# Substitutions in a minibinder against integrase

Target sequence, integrase (possibly a single domain): MSKPFDMELFLGGVLSGSYSTRQRHLRQAKAIQVAIFNRWHKDNPWAWQQKHLAWFLNHHVNSYAESTRYYYLLTIHFLTLRLGKPWRFEG

Starting binder: SNLSKKARRRARMMERMIRKLRKKIAGLNKKDRKEVNKLLKKLEKKFEESPGMTDKEFDDVADIVEEVDEAIAAARKRQ

Predicted structure:
Amino acid sequence: MSKPFDMELFLGGVLSGSYSTRQRHLRQAKAIQVAIFNRWHKDNPWAWQQKHLAWFLNHHVNSYAESTRYYYLLTIHFLTLRLGKPWRFEG
Amino acid sequence: SNLSKKARRRARMMERMIRKLRKKIAGLNKKDRKEVNKLLKKLEKKFEESPGMTDKEFDDVADIVEEVDEAIAAARKRQ
Repeated sequence: MSKPFDMELFLGGVLSGSYSTRQRHLRQAKAIQVAIFNRWHKDNPWAWQQKHLAWFLNHHVNSYAESTRYYYLLTIHFLTLRLGKPWRFEG
Repeated sequence: SNLSKKARRRARMMERMIRKLRKKIAGLNKKDRKEVNKLLKKLEKKFEESPGMTDKEFDDVADIVEEVDEAIAAARKRQ
């Protein structure tokens, strides 16, 4: 991937909270982008489906500590909000 | 007690998470255990420095928990 889709620009209008909180969500969104790209070669969230985010939760996040999982669920909420999708995920 | 109910709940949650992280680190090979234990020590120190578990203190400690999670995941992928 020579130049990944710009996640910072994509999420800039929907992230909320302090600077450090927004940076944490952005870091997590980039981790999601890398994982989905490595699996399906899709770095553009407009091409993602619910199954891609569900896969990420199940294969990467499921083993994380409770606080880490909670923050990833919030980040995924911001992604679905920006995409305009009504996707739901189990915590 | 000096601590609020919220602060005590957060402290118990963090203690549980640290115990689980120690178990996961123990299962890594020797090289990776050494590396990840440095992050675990950073986590433990920050937790000890956060007796009030304010919103900011909790967020800061939780951010280090994520670093440890990611380091463990990376180490497991290398095996």

The structures were predicted, and the binding outcomes were computed from them rather than measured.

1. The first trial made E66M in binder helix 3, where Glu66 formed salt bridges with target Arg24 and Arg27, hydrogen-bonded to Gln28 and lay against Thr68. The variant was predicted to bind far less tightly than the starting design, which remained the reference, the design to build on and compare against. It could not be placed reliably on the target, probably because neutral methionine cannot replace a carboxylate beside the arginines.

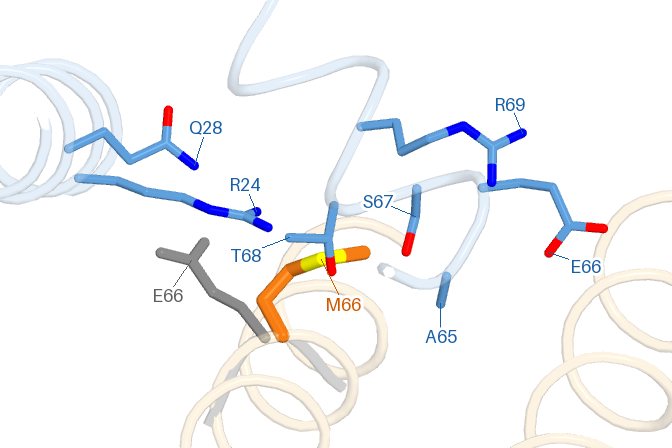
E66M laid onto the reference pose, with the old side chain gray, the new one orange and target residues, including Arg24, Gln28 and Thr68, blue. Here and below, any dashes link polar atoms that lie close in one sampled model; the description keeps to bonds found in a majority of the models.

2. M17V shortened a helix 1 side chain that rested against target Ala65, Glu66 and Ser67. Predicted binding went up, and the variant became the reference. Val17 kept only the Ala65 contact, while binder Asp59 gained a hydrogen bond to target Thr21 and a backbone hydrogen bond to Arg24. A smaller residue may have let the binder settle more favorably.

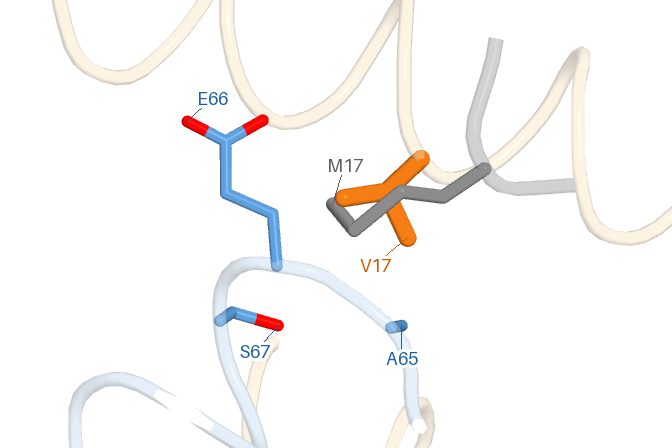
M17V beside target Ala65, Glu66 and Ser67.

3. V65L enlarged a helix 3 residue that only grazed target Ala65, Ser67 and Thr68. The variant was modelled as a far worse binder than the reference. No dependable binding mode emerged, which suggests that there was little room for leucine despite valine's light contact.

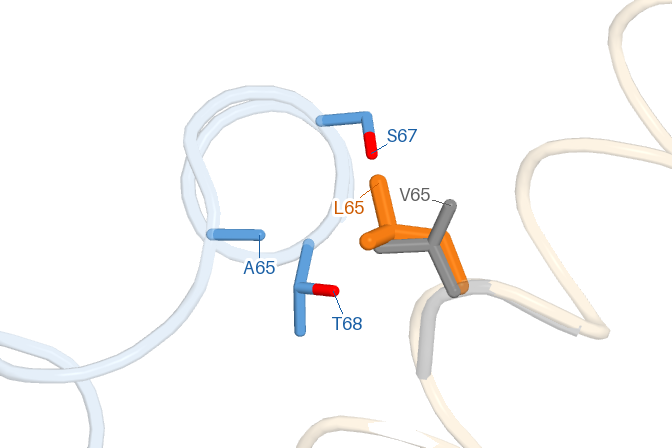
V65L laid onto the reference pose, near target Ala65, Ser67 and Thr68.

4. V17F put an aromatic ring where binder Val17 touched target Ala65. The binder's predicted hold on the target was much weaker. Its placement became uncertain, plausibly because the ring was too bulky to fit where the target's loop meets a helix.

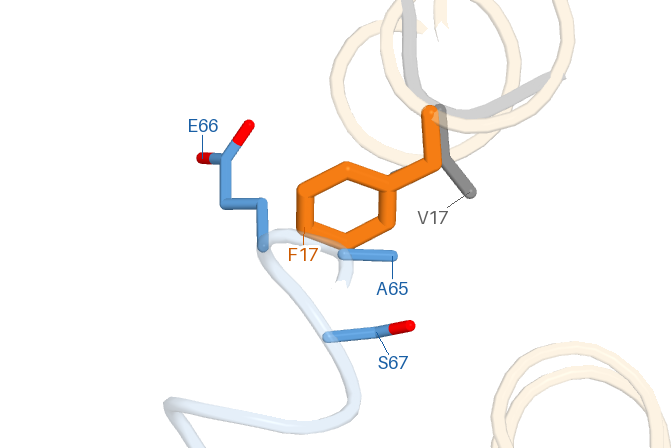
V17F laid onto the reference pose, near target Ala65, Glu66 and Ser67.

5. M13N replaced the helix 1 methionine that lay against target Glu66 and Ser67. Computed affinity moved sharply downward. Asn13 made no lasting contact with the target, so the short polar side chain probably lacked the reach and nonpolar surface of methionine.

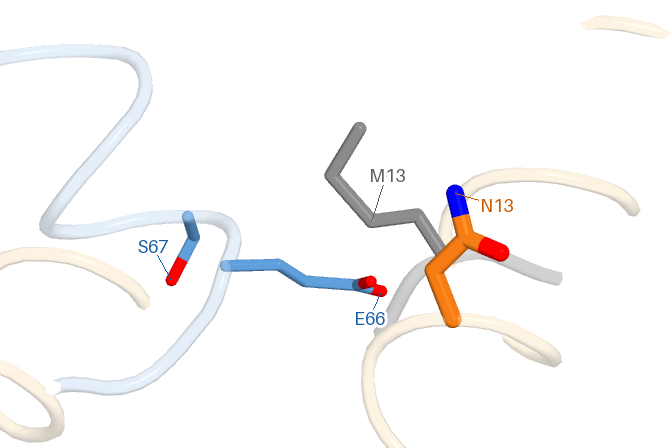
M13N beside target Glu66 and Ser67.

6. V65A trimmed binder Val65, which lightly touched target Ala65, Ser67 and Thr68. The predicted outcome for engagement of the target was a loss. The alanine still brushed Ser67 and Thr68, and binder Val17 and Phe58 gained contacts with target Glu66 and Tyr70, respectively. These contacts do not readily explain the loss, though valine may fill this space better than either alanine or leucine.

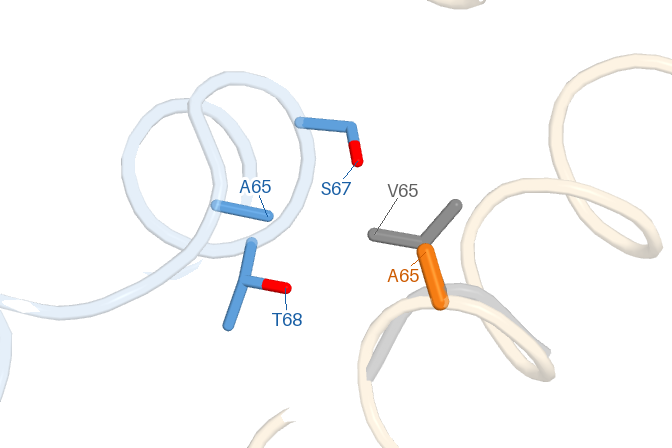
V65A beside target Ala65, Ser67 and Thr68.

7. D59L changed Asp59 in helix 3, which hydrogen-bonded to target Thr21 and Tyr71 and held Arg24 through a salt bridge and a backbone hydrogen bond. The complex was predicted to be far less tight than with the reference. The binder had no convincing position, likely because leucine's side chain offers neither charge nor hydrogen bonding to this polar patch.

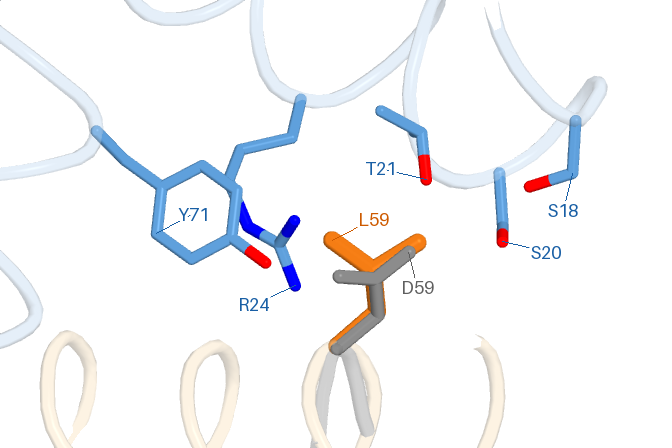
D59L laid onto the reference pose, near target Thr21, Arg24 and Tyr71.

8. D63G removed a helix 3 side chain that formed salt bridges with target Arg24 and Arg27. Predicted binding stayed about flat, and the substitution was not kept. Gly63 made only glancing contact with Arg24. The bridges may have been dispensable because binder Asp59 and Glu66 already offered negative charge to the same arginines.

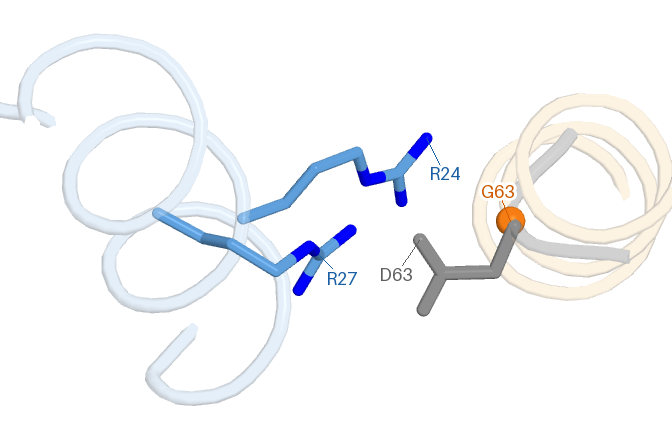
D63G beside target Arg24 and Arg27.

9. E66I replaced binder Glu66, which in the reference paired with target Arg27, hydrogen-bonded to Gln28 and touched Thr68. The variant was computed to be a far worse binder than the reference. No trustworthy arrangement of the complex was found. A branched hydrocarbon presumably left the target's charged and polar groups without a partner.

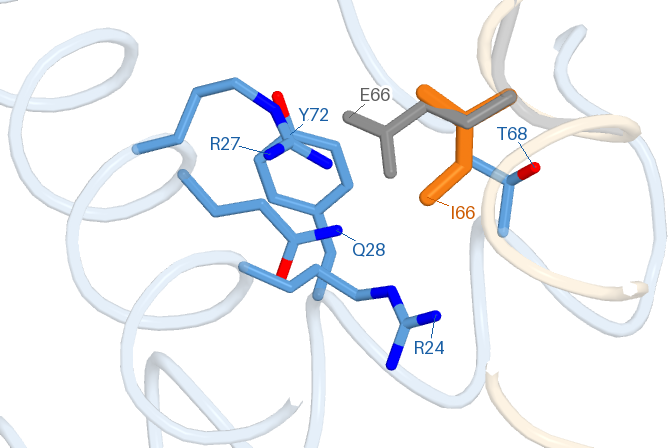
E66I laid onto the reference pose, near target Arg24, Arg27, Gln28 and Thr68.

10. E66L put leucine in place of the same glutamate, the partner of target Arg27, Gln28 and Thr68. The binder's modelled hold was much weaker. Its position was again unresolved. With methionine, isoleucine and leucine behaving alike, the missing carboxylate was a likelier cause than any one side-chain shape.

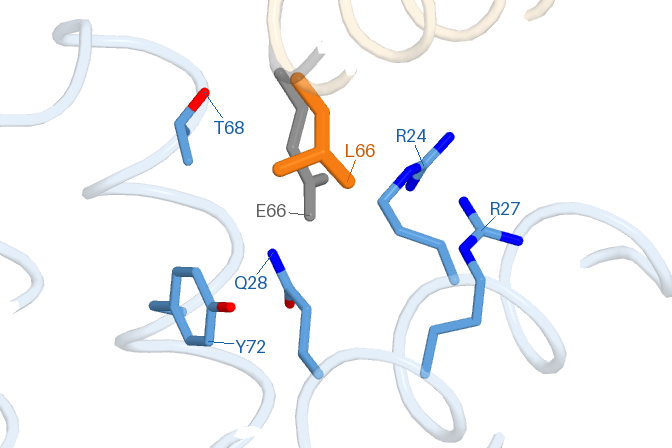
E66L beside target Arg24, Arg27, Gln28 and Thr68.

11. R16A removed the helix 1 arginine that formed a salt bridge with target Glu66. Predicted affinity moved downward. Ala16 had no consistent contact with the target, suggesting that this charge pair, unlike those of binder Asp63, made a contribution that its neighbors could not cover.

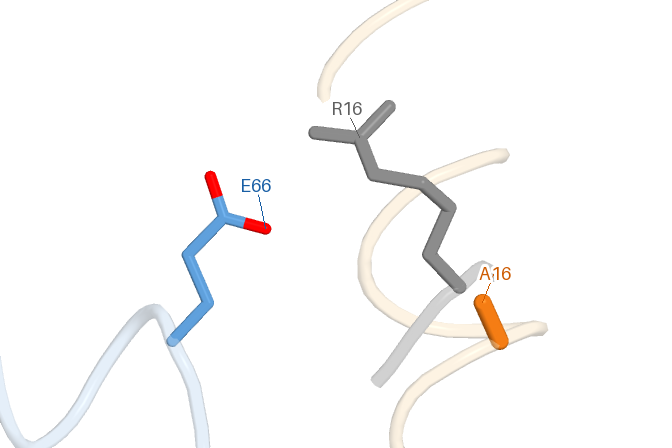
R16A beside target Glu66.

12. D69E lengthened Asp69 in helix 3, which sat against target Tyr64 and Ala65 and hydrogen-bonded to Thr68 and the Ala65 backbone. The computed result was a loss in binding. Glu69 kept both hydrogen bonds but left Tyr64, while binder Met14 and Val17 gained contacts with target Ser67 and Glu66, respectively. The extra methylene may have made the same bonds harder to form without strain.

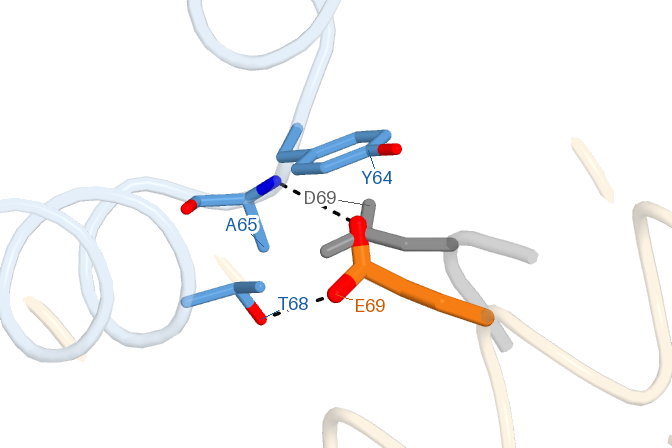
D69E beside target Tyr64, Ala65 and Thr68.

13. M13D placed an acid where binder Met13 leaned on target Glu66 and Ser67. The variant was expected to bind far less tightly than the reference. Asp13 found no stable contact. Binder Asp59 also lost its hydrogen bonds to target Thr21 and Arg24, and binder Glu66 its salt bridge to Arg27. As with asparagine, lost packing was the likely cause, perhaps compounded by repulsion from target Glu66.

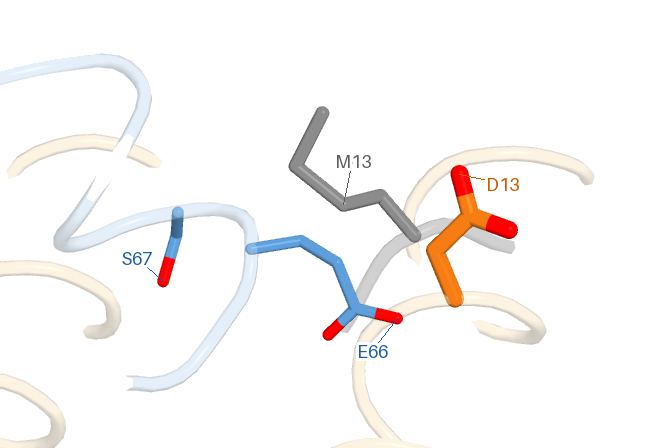
M13D beside target Glu66 and Ser67.

14. D59T put threonine in place of binder Asp59, the polar partner of target Thr21, Arg24 and Tyr71. Predicted binding went down steeply. The variant could not be positioned with confidence. Although threonine can hydrogen-bond, it apparently could no more stand in for the charged carboxylate than leucine could.

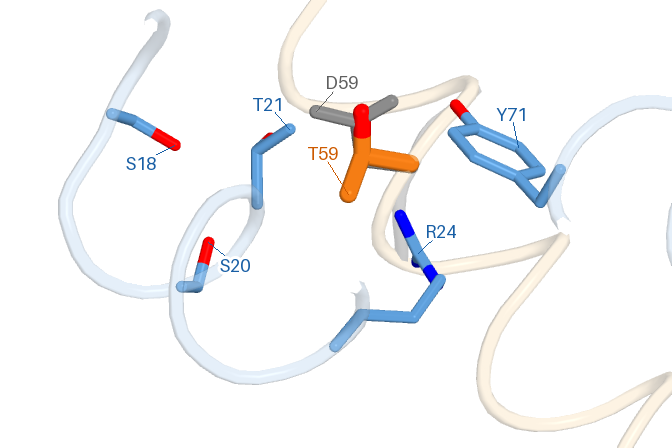
D59T laid onto the reference pose, near target Thr21, Arg24 and Tyr71.

15. E66D shortened the binder glutamate that reached target Arg27, Gln28 and Thr68. The variant was predicted to be a far worse binder than the reference. Asp66 bonded to Arg24 and Thr68, giving up Arg27 and Gln28. Binder Met13, Met14 and Val17 gained contacts with target Tyr70, Ser67 and Glu66, respectively, but Val17 left target Ala65, Lys24 lost its bond to target Ser63, and Asp59 lost its backbone bond to Arg24. The shorter acid seems to have shifted the interface, so length probably mattered as well as charge.

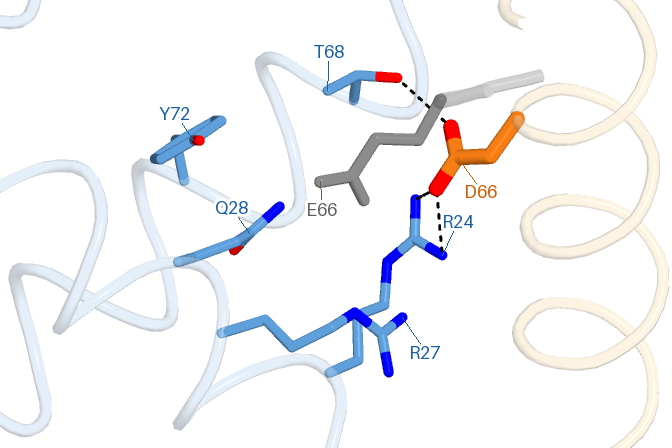
E66D beside target Arg24, Arg27, Gln28 and Thr68.

16. K24D reversed the charge of Lys24 in helix 1, which hydrogen-bonded to the backbone of target Ser63. The binder's predicted hold was stronger, and this variant, retaining Val17, became the reference. Asp24 only skimmed Ser63, while binder Lys20 took over the backbone bond and lay against target Ala65. Lys20 may have been better placed for that role, with the new acid a helical turn away helping to orient it.

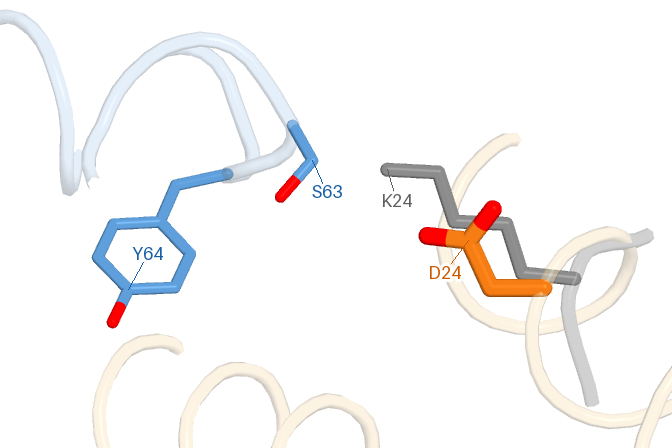
K24D beside target Ser63 and Tyr64.

17. D63N neutralized binder Asp63, which formed salt bridges with target Arg24 and Arg27. Computed affinity hardly moved, and the reference kept its aspartate. Asn63 hydrogen-bonded to Arg24. Together with the glycine result, this suggested that the position did not need a charge.

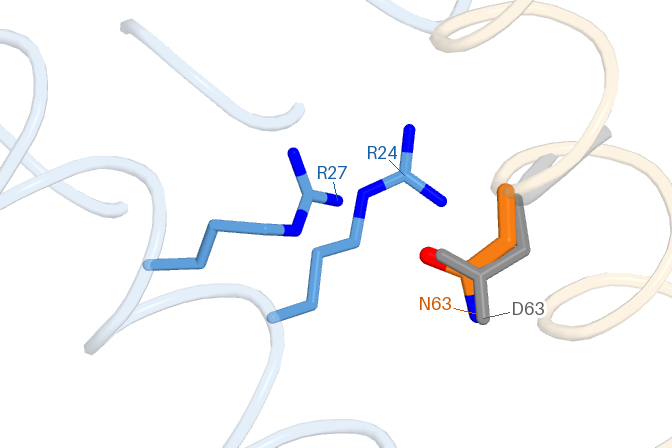
D63N beside target Arg24 and Arg27.

18. D69E was applied to the reference carrying Asp24, where binder Asp69 still touched target Tyr64 and Ala65 and hydrogen-bonded to Thr68 and the Ala65 backbone. The predicted outcome was a large loss in binding. Glu69 retained all these contacts, so they do not explain the result. A loss in both backgrounds suggests that the shorter acid fitted the local geometry better.

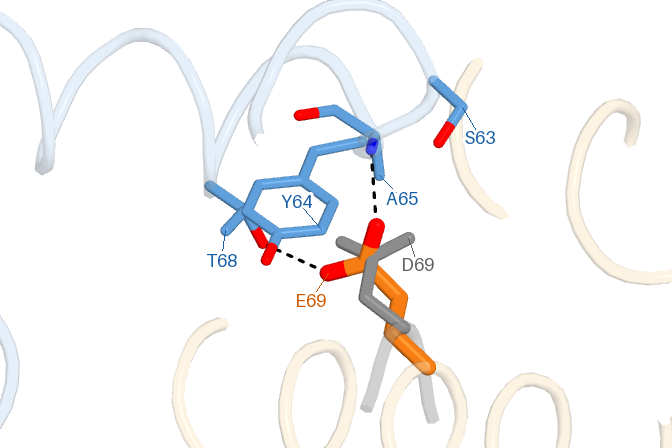
D69E beside target Ser63, Tyr64, Ala65 and Thr68.

19. V17D introduced an acid where binder Val17 rested on target Ala65 and Glu66. The variant was predicted to bind more tightly than the reference and replaced it. Asp17 kept both contacts and added hydrogen bonds to the backbone of target Glu66 and Ser67 and to the Ser67 side chain. Binder Lys20 also gained contact with target Tyr64. Backbone NH groups at the start of a helix suit a short carboxylate, and these bonds probably outweighed repulsion from nearby target Glu66.

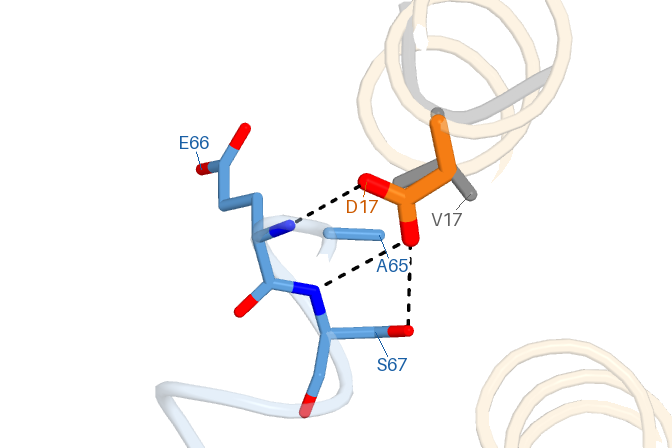
V17D beside target Ala65, Glu66 and Ser67.

The best design overall came from trial 19 and differed from the start by M17D+K24D. It was predicted to bind far better than the starting design, with a confidently modelled interface.

Final binder: SNLSKKARRRARMMERDIRKLRKDIAGLNKKDRKEVNKLLKKLEKKFEESPGMTDKEFDDVADIVEEVDEAIAAARKRQ

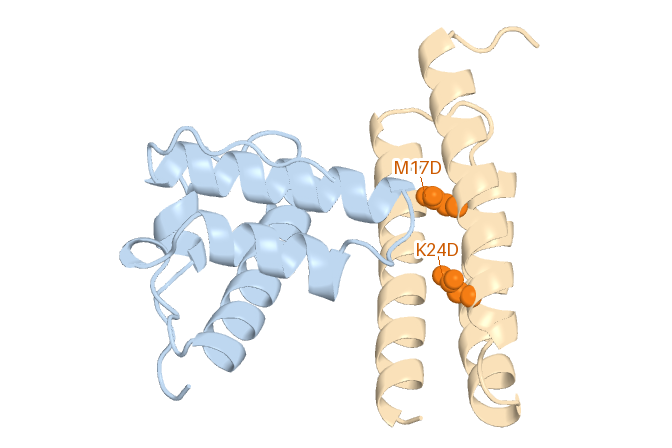
The final complex, with the target pale blue, the binder pale orange and the side chains of M17D+K24D as orange spheres.

On binder helix 3, the predictions favored three specific acids: Asp59 facing target Thr21 and Tyr71, Glu66 reaching target Arg24, Arg27 and Gln28, and Asp69 bonding to target Thr68 and the Ala65 backbone. Valine was the best size tried at binder position 65, whereas position 63 tolerated glycine or asparagine. Binder Phe58 and Ala62 lay against target Tyr71 but were never varied.

On helix 1, they favored methionine at 13 for packing, arginine at 16 to pair with target Glu66, and a small residue at 17, best of all an aspartate able to bond to the target backbone. Aspartate was preferred to lysine at 24, with binder Lys20 engaging the target loop from Ser63 to Ala65.

The binder changes to avoid, by these predictions, were short polar residues at 13, alanine at 16, a bulky ring at 17, loss of the carboxylate at 59 or 66, and leucine or alanine at 65. Even exchanging aspartate and glutamate at 66 or 69 lowered predicted binding, so those sites appeared to need a particular reach.